The target was a YunC family protein from Candidatus Methanomethylicales.

Target sequence: MIEISQIENLNAIGIKVSMPGAPPLILIRGTRGALFCGYLNTEVAERLGLAAAIVGGVKNFEEMLEKPVTYSTRKAIELGVKPGMSGRDALNLLI

Starting nanobody binder, numbered sequentially along the chain: QVQLQESGGGLVQPGGSLRLSCAASGSSLSNLVTGWYRQDPGKGRELVALISVGGTTYYAGSVKGRFTISRDNAKNTVYLEMSSLKPEDTAVYYCNARPVNAISDEDDFWGQGTQVTVSS

Folding the sequences together gives this model.
Amino acid sequence: MIEISQIENLNAIGIKVSMPGAPPLILIRGTRGALFCGYLNTEVAERLGLAAAIVGGVKNFEEMLEKPVTYSTRKAIELGVKPGMSGRDALNLLI
Amino acid sequence: QVQLQESGGGLVQPGGSLRLSCAASGSSLSNLVTGWYRQDPGKGRELVALISVGGTTYYAGSVKGRFTISRDNAKNTVYLEMSSLKPEDTAVYYCNARPVNAISDEDDFWGQGTQVTVSS
Repeated sequence: MIEISQIENLNAIGIKVSMPGAPPLILIRGTRGALFCGYLNTEVAERLGLAAAIVGGVKNFEEMLEKPVTYSTRKAIELGVKPGMSGRDALNLLI
Repeated sequence: QVQLQESGGGLVQPGGSLRLSCAASGSSLSNLVTGWYRQDPGKGRELVALISVGGTTYYAGSVKGRFTISRDNAKNTVYLEMSSLKPEDTAVYYCNARPVNAISDEDDFWGQGTQVTVSS
């Protein structure tokens, strides 16, 4: 199953892809960057210059908004996104 | 497998100080995101402070300027220095460690908790 929704009337789109026998792939895309679940390869994201933050251990969009960022790329840091922020606070900096 | 053990809690008067320690065994904390959470009875755990793999620190607004998180990789230990303690800081404090790319809650490591009580 693939779920696509607008997040809380923000300028952000959530995408969730169910995986057989594995946790779902989840991201929330803003206009300036995105939150990712733990599937994101940090070295690739940095090489691409992606403004991205990882919110680990999430099963749905609600958890991604509630749990703390565990990693923020250099470009996301430039937008003020730091490890420890809730996903919601980080997303507000990426829209 | 990482095992975490907190210590340093206790009873302290308002305005006092405590230092919490979280000693890890089984694996190194140097590659894990570590932090301190606290929990009031009947409530969920609240993130208090976090230190990233690269050493970047985060503090909840309610403790910023009063608490300091640090990590000593040689001792495989994370600390929370608490000063200017207030009655609302009373809680069980839990140490947490997780990989940057955590996939599920089962990737988290938690200590057993240590009680901090600030008597008014």

All structures and outcomes described here were computed, and none was measured.

## Variant 1: Y58R+R98P

In the starting binder, Y58 in CDR2 lay against target G84 and M85, and R98 in CDR3 rested on target T70. Making Y58R+R98P sent predicted binding sharply down, so the starting design remained the running best.

R58 formed a hydrogen bond to the target's G84 backbone, but P98 hardly reached T70. Binder V33 picked up target P83, while binder L47 and L50 lost target P68 and P83, respectively. Removing an aromatic surface and constraining CDR3 with proline could each have loosened the fit.

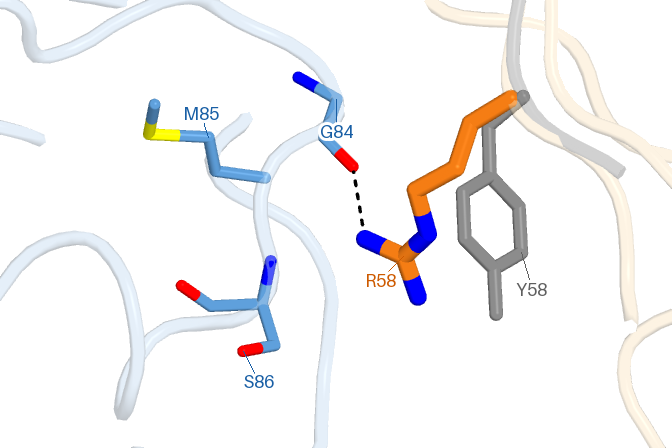
Y58R near target G84, M85 and S86, with the old binder laid onto the new pose, the old side chain gray, the new one orange and target residues blue. Only one of the repeated predictions is pictured each time, with dashes for its possible hydrogen bonds; some don't hold up in repeat predictions, and the text doesn't count them.

## Variant 2: V100E+I103L

Both changes fell in CDR3. V100 made a backbone hydrogen bond to target T70 and leaned on Y71, while I103 sat against target P23, G38 and Y39. The predicted effect of V100E+I103L was stronger binding, and the pair became the running best.

Both new residues kept their predecessors' contacts, although binder N101 lost its hydrogen bonds to the target backbone at G38 and L40. Glutamate's longer chain or leucine's different branching may have fitted better, but the contacts did not explain the gain or assign it to either change.

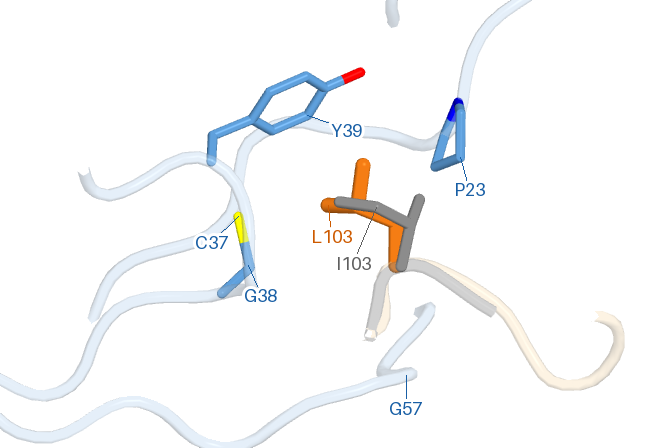
I103L beside target P23, C37, G38, Y39 and G57.

## Variant 3: T56S

Binder T56, in CDR2, only grazed target P83. Relative to the running best, T56S seemed to leave predicted complex formation unaffected, and it was not kept.

Serine brushed P83 just as lightly. The methyl group that distinguishes threonine from serine probably contributed little at this edge of the interface.

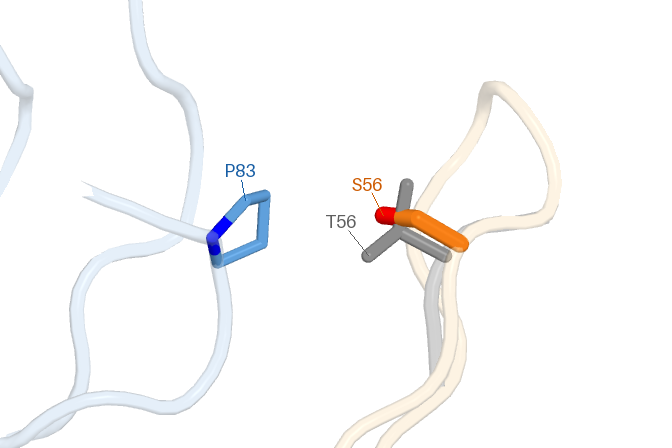
T56S next to target P83.

## Variant 4: V33T+A102F

V33 in CDR1 rested against target T70. A102 in CDR3 lay on target G56 and formed a backbone-to-backbone hydrogen bond with G57. As a variant of the running best, V33T+A102F was predicted to be a much weaker binder and was dropped.

The complex could not be modelled with confidence, so new contacts were unknown. A phenyl ring may have been too large where the two backbones met, though the hydroxyl introduced at binder position 33 could also have been costly.

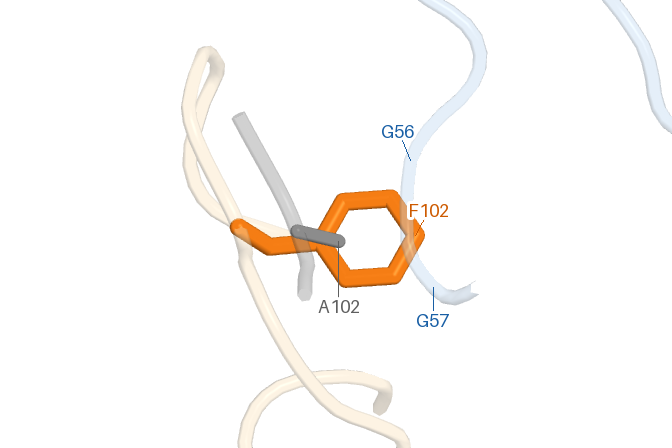
A102F with target G56 and G57.

## Variant 5: R98D

In the running best, binder R98 lay on target T70 and donated a hydrogen bond to the G56 backbone, but also placed its positive charge near target K67. Binding was computed for R98D, which hurt it, and arginine stayed.

Aspartate removed the like-charge pairing, yet it lost the hydrogen bond and scarcely touched T70. Its short side chain probably covered too little of that strand residue, a loss that reversing the charge did not repay.

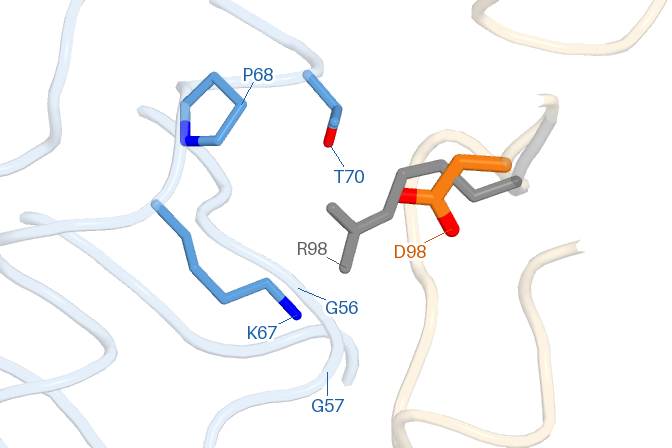
R98D among target G56, G57, K67, P68 and T70.

## Variant 6: S52N+S104N

S52 in CDR2 sat against target P83, and S104 in CDR3 skimmed target P23 and G57. Checked in silico, S52N+S104N looked like a major downgrade and was set aside.

No reliable binding geometry emerged. Both changes put a larger amide in place of a small hydroxyl, so crowding was plausible, but it could not be traced to either site.

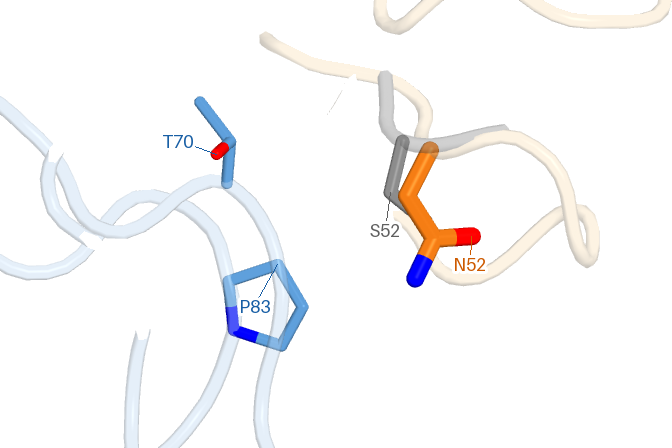
S52N with target T70 and P83.

## Variant 7: R98A+A102P

Binder R98 contacted target T70 and the G56 backbone, close to K67, while binder A102 lay on G56 and paired its backbone with G57. With R98A+A102P, predicted binding fell steeply, leaving the running best unchanged.

The binder's placement was too uncertain to read contacts from. Alanine would offer little surface to T70, and proline, which restricts the backbone and lacks an amide hydrogen, could disrupt the pairing with G57. Either might have accounted for the loss.

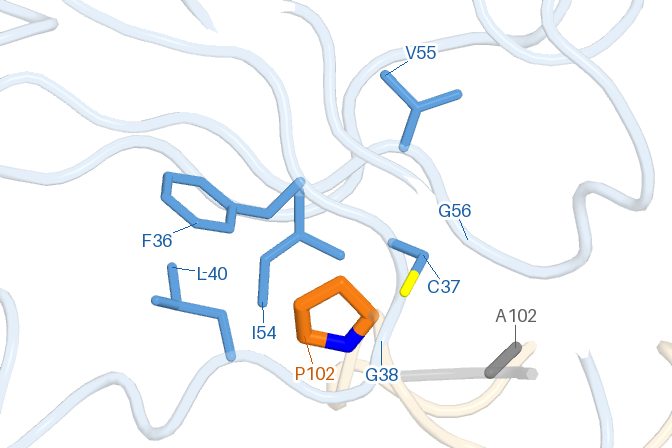
A102P, with the variant laid onto the earlier design's pose, near target F36, C37, G38, L40, I54, V55 and G56.

## Variant 8: S52V+N101S

Binder S52 touched target P83, and N101 in CDR3 rested on target G38. The expected effect of S52V+N101S was far weaker binding, and neither change was retained.

Both new side chains kept those contacts. However, binder L50 lost target P68 and G84, and binder D105 came near the like-charged target E63. Branched valine may have displaced the neighboring L50, although a cost from shortening residue 101 could not be excluded.

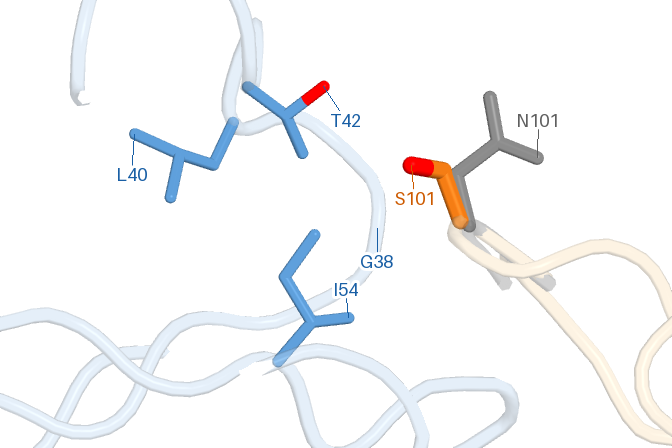
N101S near target G38, L40, T42 and I54.

## Variant 9: T56S+R98Q

Binder T56 was in slight contact with target P83. Binder R98 lay across target T70 and bonded to the G56 backbone, with the positive K67 nearby. Relative to the running best, T56S+R98Q was predicted to favor complex formation, and both changes were carried forward.

S56 still only grazed P83. Q98 kept the packing on T70 without the like-charge pairing, although the bond to target G56 disappeared, as did the salt bridge from binder D105 to K67. Because T56S alone had made no clear difference, R98Q was the likely source of the gain. Neutral glutamine apparently had the reach that aspartate had lacked while avoiding arginine's repulsion.

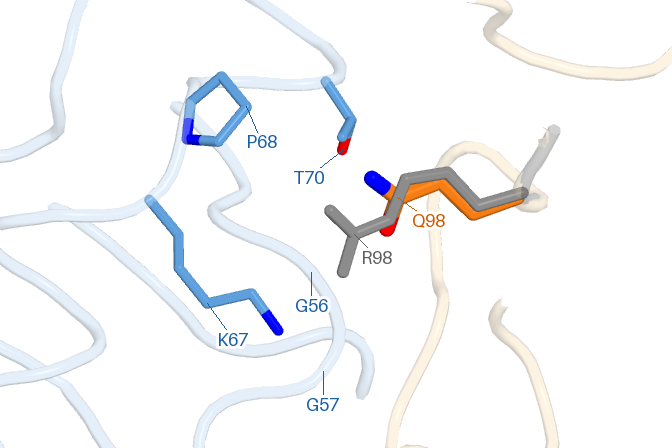
R98Q among target G56, G57, K67, P68 and T70.

## Variant 10: Q98H+E100Q

Binder Q98 rested on target T70, while E100 bonded to T70 through its backbone and leaned on Y71. As a variant of the running best, Q98H+E100Q was modelled as a far weaker binder and was not adopted.

Both replacements preserved those contacts. Binder N101 even regained its hydrogen bonds to the target's G38 and L40 backbone, and binder D105 its salt bridge to K67, while binder V33 lost T70. Histidine's rigid ring or the missing charge at position 100 may have mattered, but the contacts did not account for so large a drop.

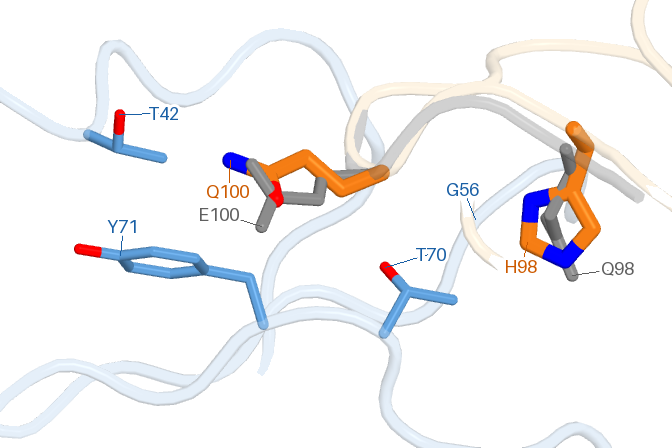
E100Q and Q98H with target T42, G56, T70 and Y71.

## Variant 11: S56T+N101R

Binder S56 lightly touched target P83, and N101 lay against target G38. Modelled binding was evaluated for S56T+N101R, which neither helped nor hurt, so the running best stood.

The restored threonine again only brushed P83. R101 hydrogen-bonded to the target backbone at G38, Y39 and L40 and packed against G38 and T42, while binder L47 lost target G84. The site evidently had room for a long side chain, but the cost of desolvating and ordering arginine may have offset its new bonds.

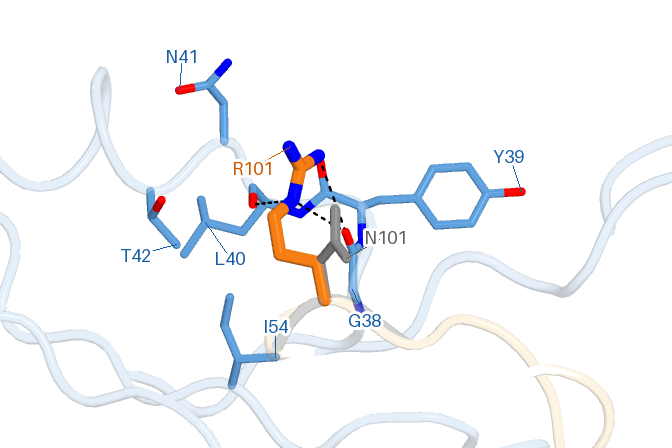
N101R beside target G38, Y39, L40, N41, T42 and I54.

## Variant 12: N31R

N31, in the binder's CDR1, had no consistent contact with the target. Checked in silico, N31R looked like a wash and was left out.

Arginine found no lasting partner either. The position probably faced solvent, where extra length and charge had little effect.

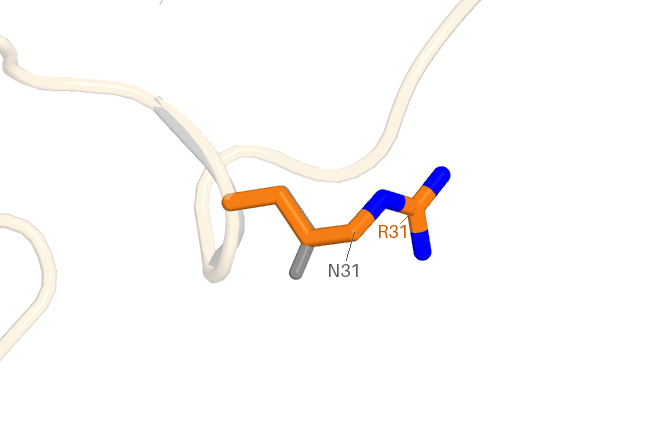
N31R, with no target residue close enough to be drawn.

## Variant 13: L50P

L50 in CDR2 spanned target P68, P83 and G84. Making L50P lowered predicted binding greatly, and leucine was retained.

Proline reached only G84, and binder Q98 lost target T70. New contacts from binder Y58 to target M85 and from binder D105 to K67 did not compensate. Leucine probably supplied important nonpolar cover for the two target prolines, and proline may also have distorted the binder's local backbone.

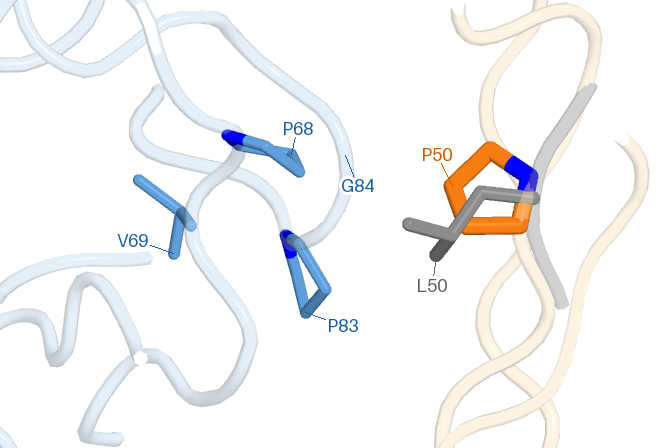
L50P facing target P68, V69, P83 and G84.

## Variant 14: Y58W+E100D

Binder Y58 lay on target G84, and E100 combined a backbone hydrogen bond to target T70 with packing on Y71. The predicted effect of Y58W+E100D was weaker binding, so the pair was discarded.

W58 stayed on G84, and D100 kept the earlier contacts while also packing on T70. Elsewhere, binder L47 lost target G84 and binder L50 lost P68. The larger ring may have nudged these leucines away, although the shorter acid could have shared the blame.

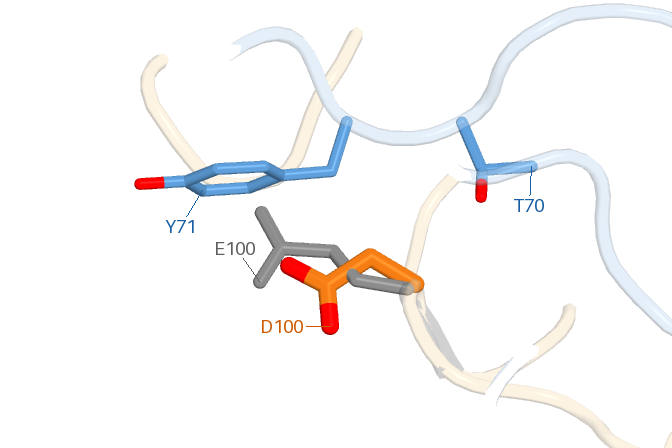
E100D against target T70 and Y71.

## Variant 15: D108I

D108, late in the binder's CDR3, made no persistent contact with the target. Relative to the running best, D108I seemed to favor complex formation in the model, and it became the new running best.

Isoleucine made only glancing contact with target G56, G57 and K67, too little to explain the gain convincingly. Removing a charge near the interface may have eased desolvation, or the nonpolar side chain may have steadied CDR3.

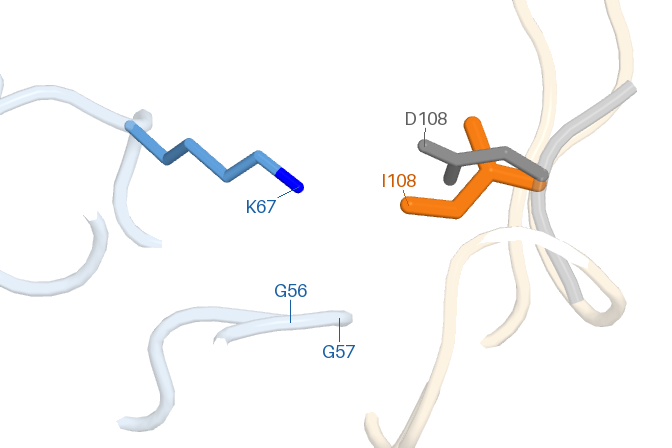
D108I near target G56, G57 and K67.

## Variant 16: E100T+L103W

Binder E100 engaged the target strand at T70 and Y71, while L103 nestled against target P23, G38 and Y39. As a variant of the running best, E100T+L103W was predicted to bind much more weakly and was not taken forward.

T100 preserved the backbone bond to T70 and the packing on Y71. W103 touched G38 and hydrogen-bonded to its backbone, but lost P23 and Y39. Tryptophan probably fitted poorly where leucine had sat, though the change at position 100 may also have contributed.

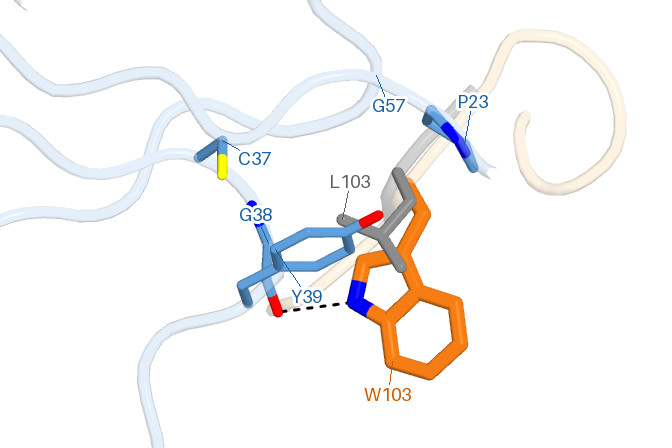
L103W beside target P23, C37, G38, Y39 and G57.

## Variant 17: D105E

In the running best, D105 in CDR3 formed salt bridges with target K59 and K67. Computed binding was evaluated for D105E, which made no clear difference, and aspartate stayed.

Glutamate kept the bridge to K67 but not to K59. These flexible lysines apparently accommodated either acid, with little depending on the exact pairing.

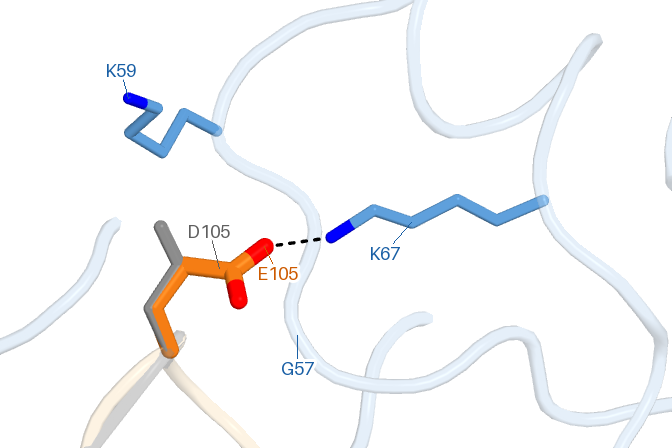
D105E with target G57, K59 and K67.

## The final design

The best design overall was variant 15, carrying T56S+R98Q+V100E+I103L+D108I. Its predicted binding was far better than that of the starting nanobody, and its interface was modelled with confidence.

Final sequence: QVQLQESGGGLVQPGGSLRLSCAASGSSLSNLVTGWYRQDPGKGRELVALISVGGSTYYAGSVKGRFTISRDNAKNTVYLEMSSLKPEDTAVYYCNAQPENALSDEDIFWGQGTQVTVSS

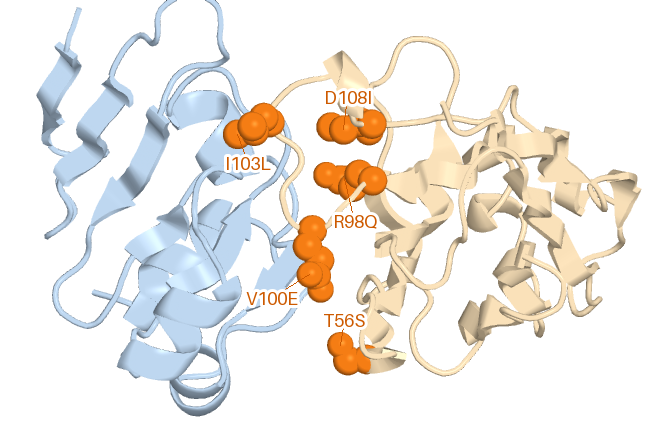
The whole final complex, with the target pale blue, the binder pale orange and the side chains that differ from the start shown as orange spheres.

## What this target wanted

The predictions favored close packing over added hydrogen bonds. On one side, binder L47, L50, S52 and Y58 covered the target loops around P68, P83 and G84. Leucine at binder position 50 had the clearest support, and small serine at 52 and tyrosine at 58 belonged to the best combination.

The target's T70–Y71 strand was held by binder V33, Q98 and E100. Position 98 appeared to prefer a flexible, neutral side chain long enough to reach T70. Glutamate was the favored choice at 100, although it was never tested alone.

Further along CDR3, small A102 lay on target G56 and paired with the G57 backbone, and L103 supplied a medium-sized aliphatic group to target P23, G38 and Y39. Binder position 105 accepted either acid opposite the target's lysines, and isoleucine was favored over aspartate at 108. Binder positions 31 and 56 tolerated the changes tried, and arginine at 101 brought no clear benefit.

The predictions argued against proline at binder position 50 and aspartate at 98. With less certainty, because the changes came in pairs, they also discouraged proline at 98 or 102, larger residues at 52, and bulky aromatics at 102 or 103.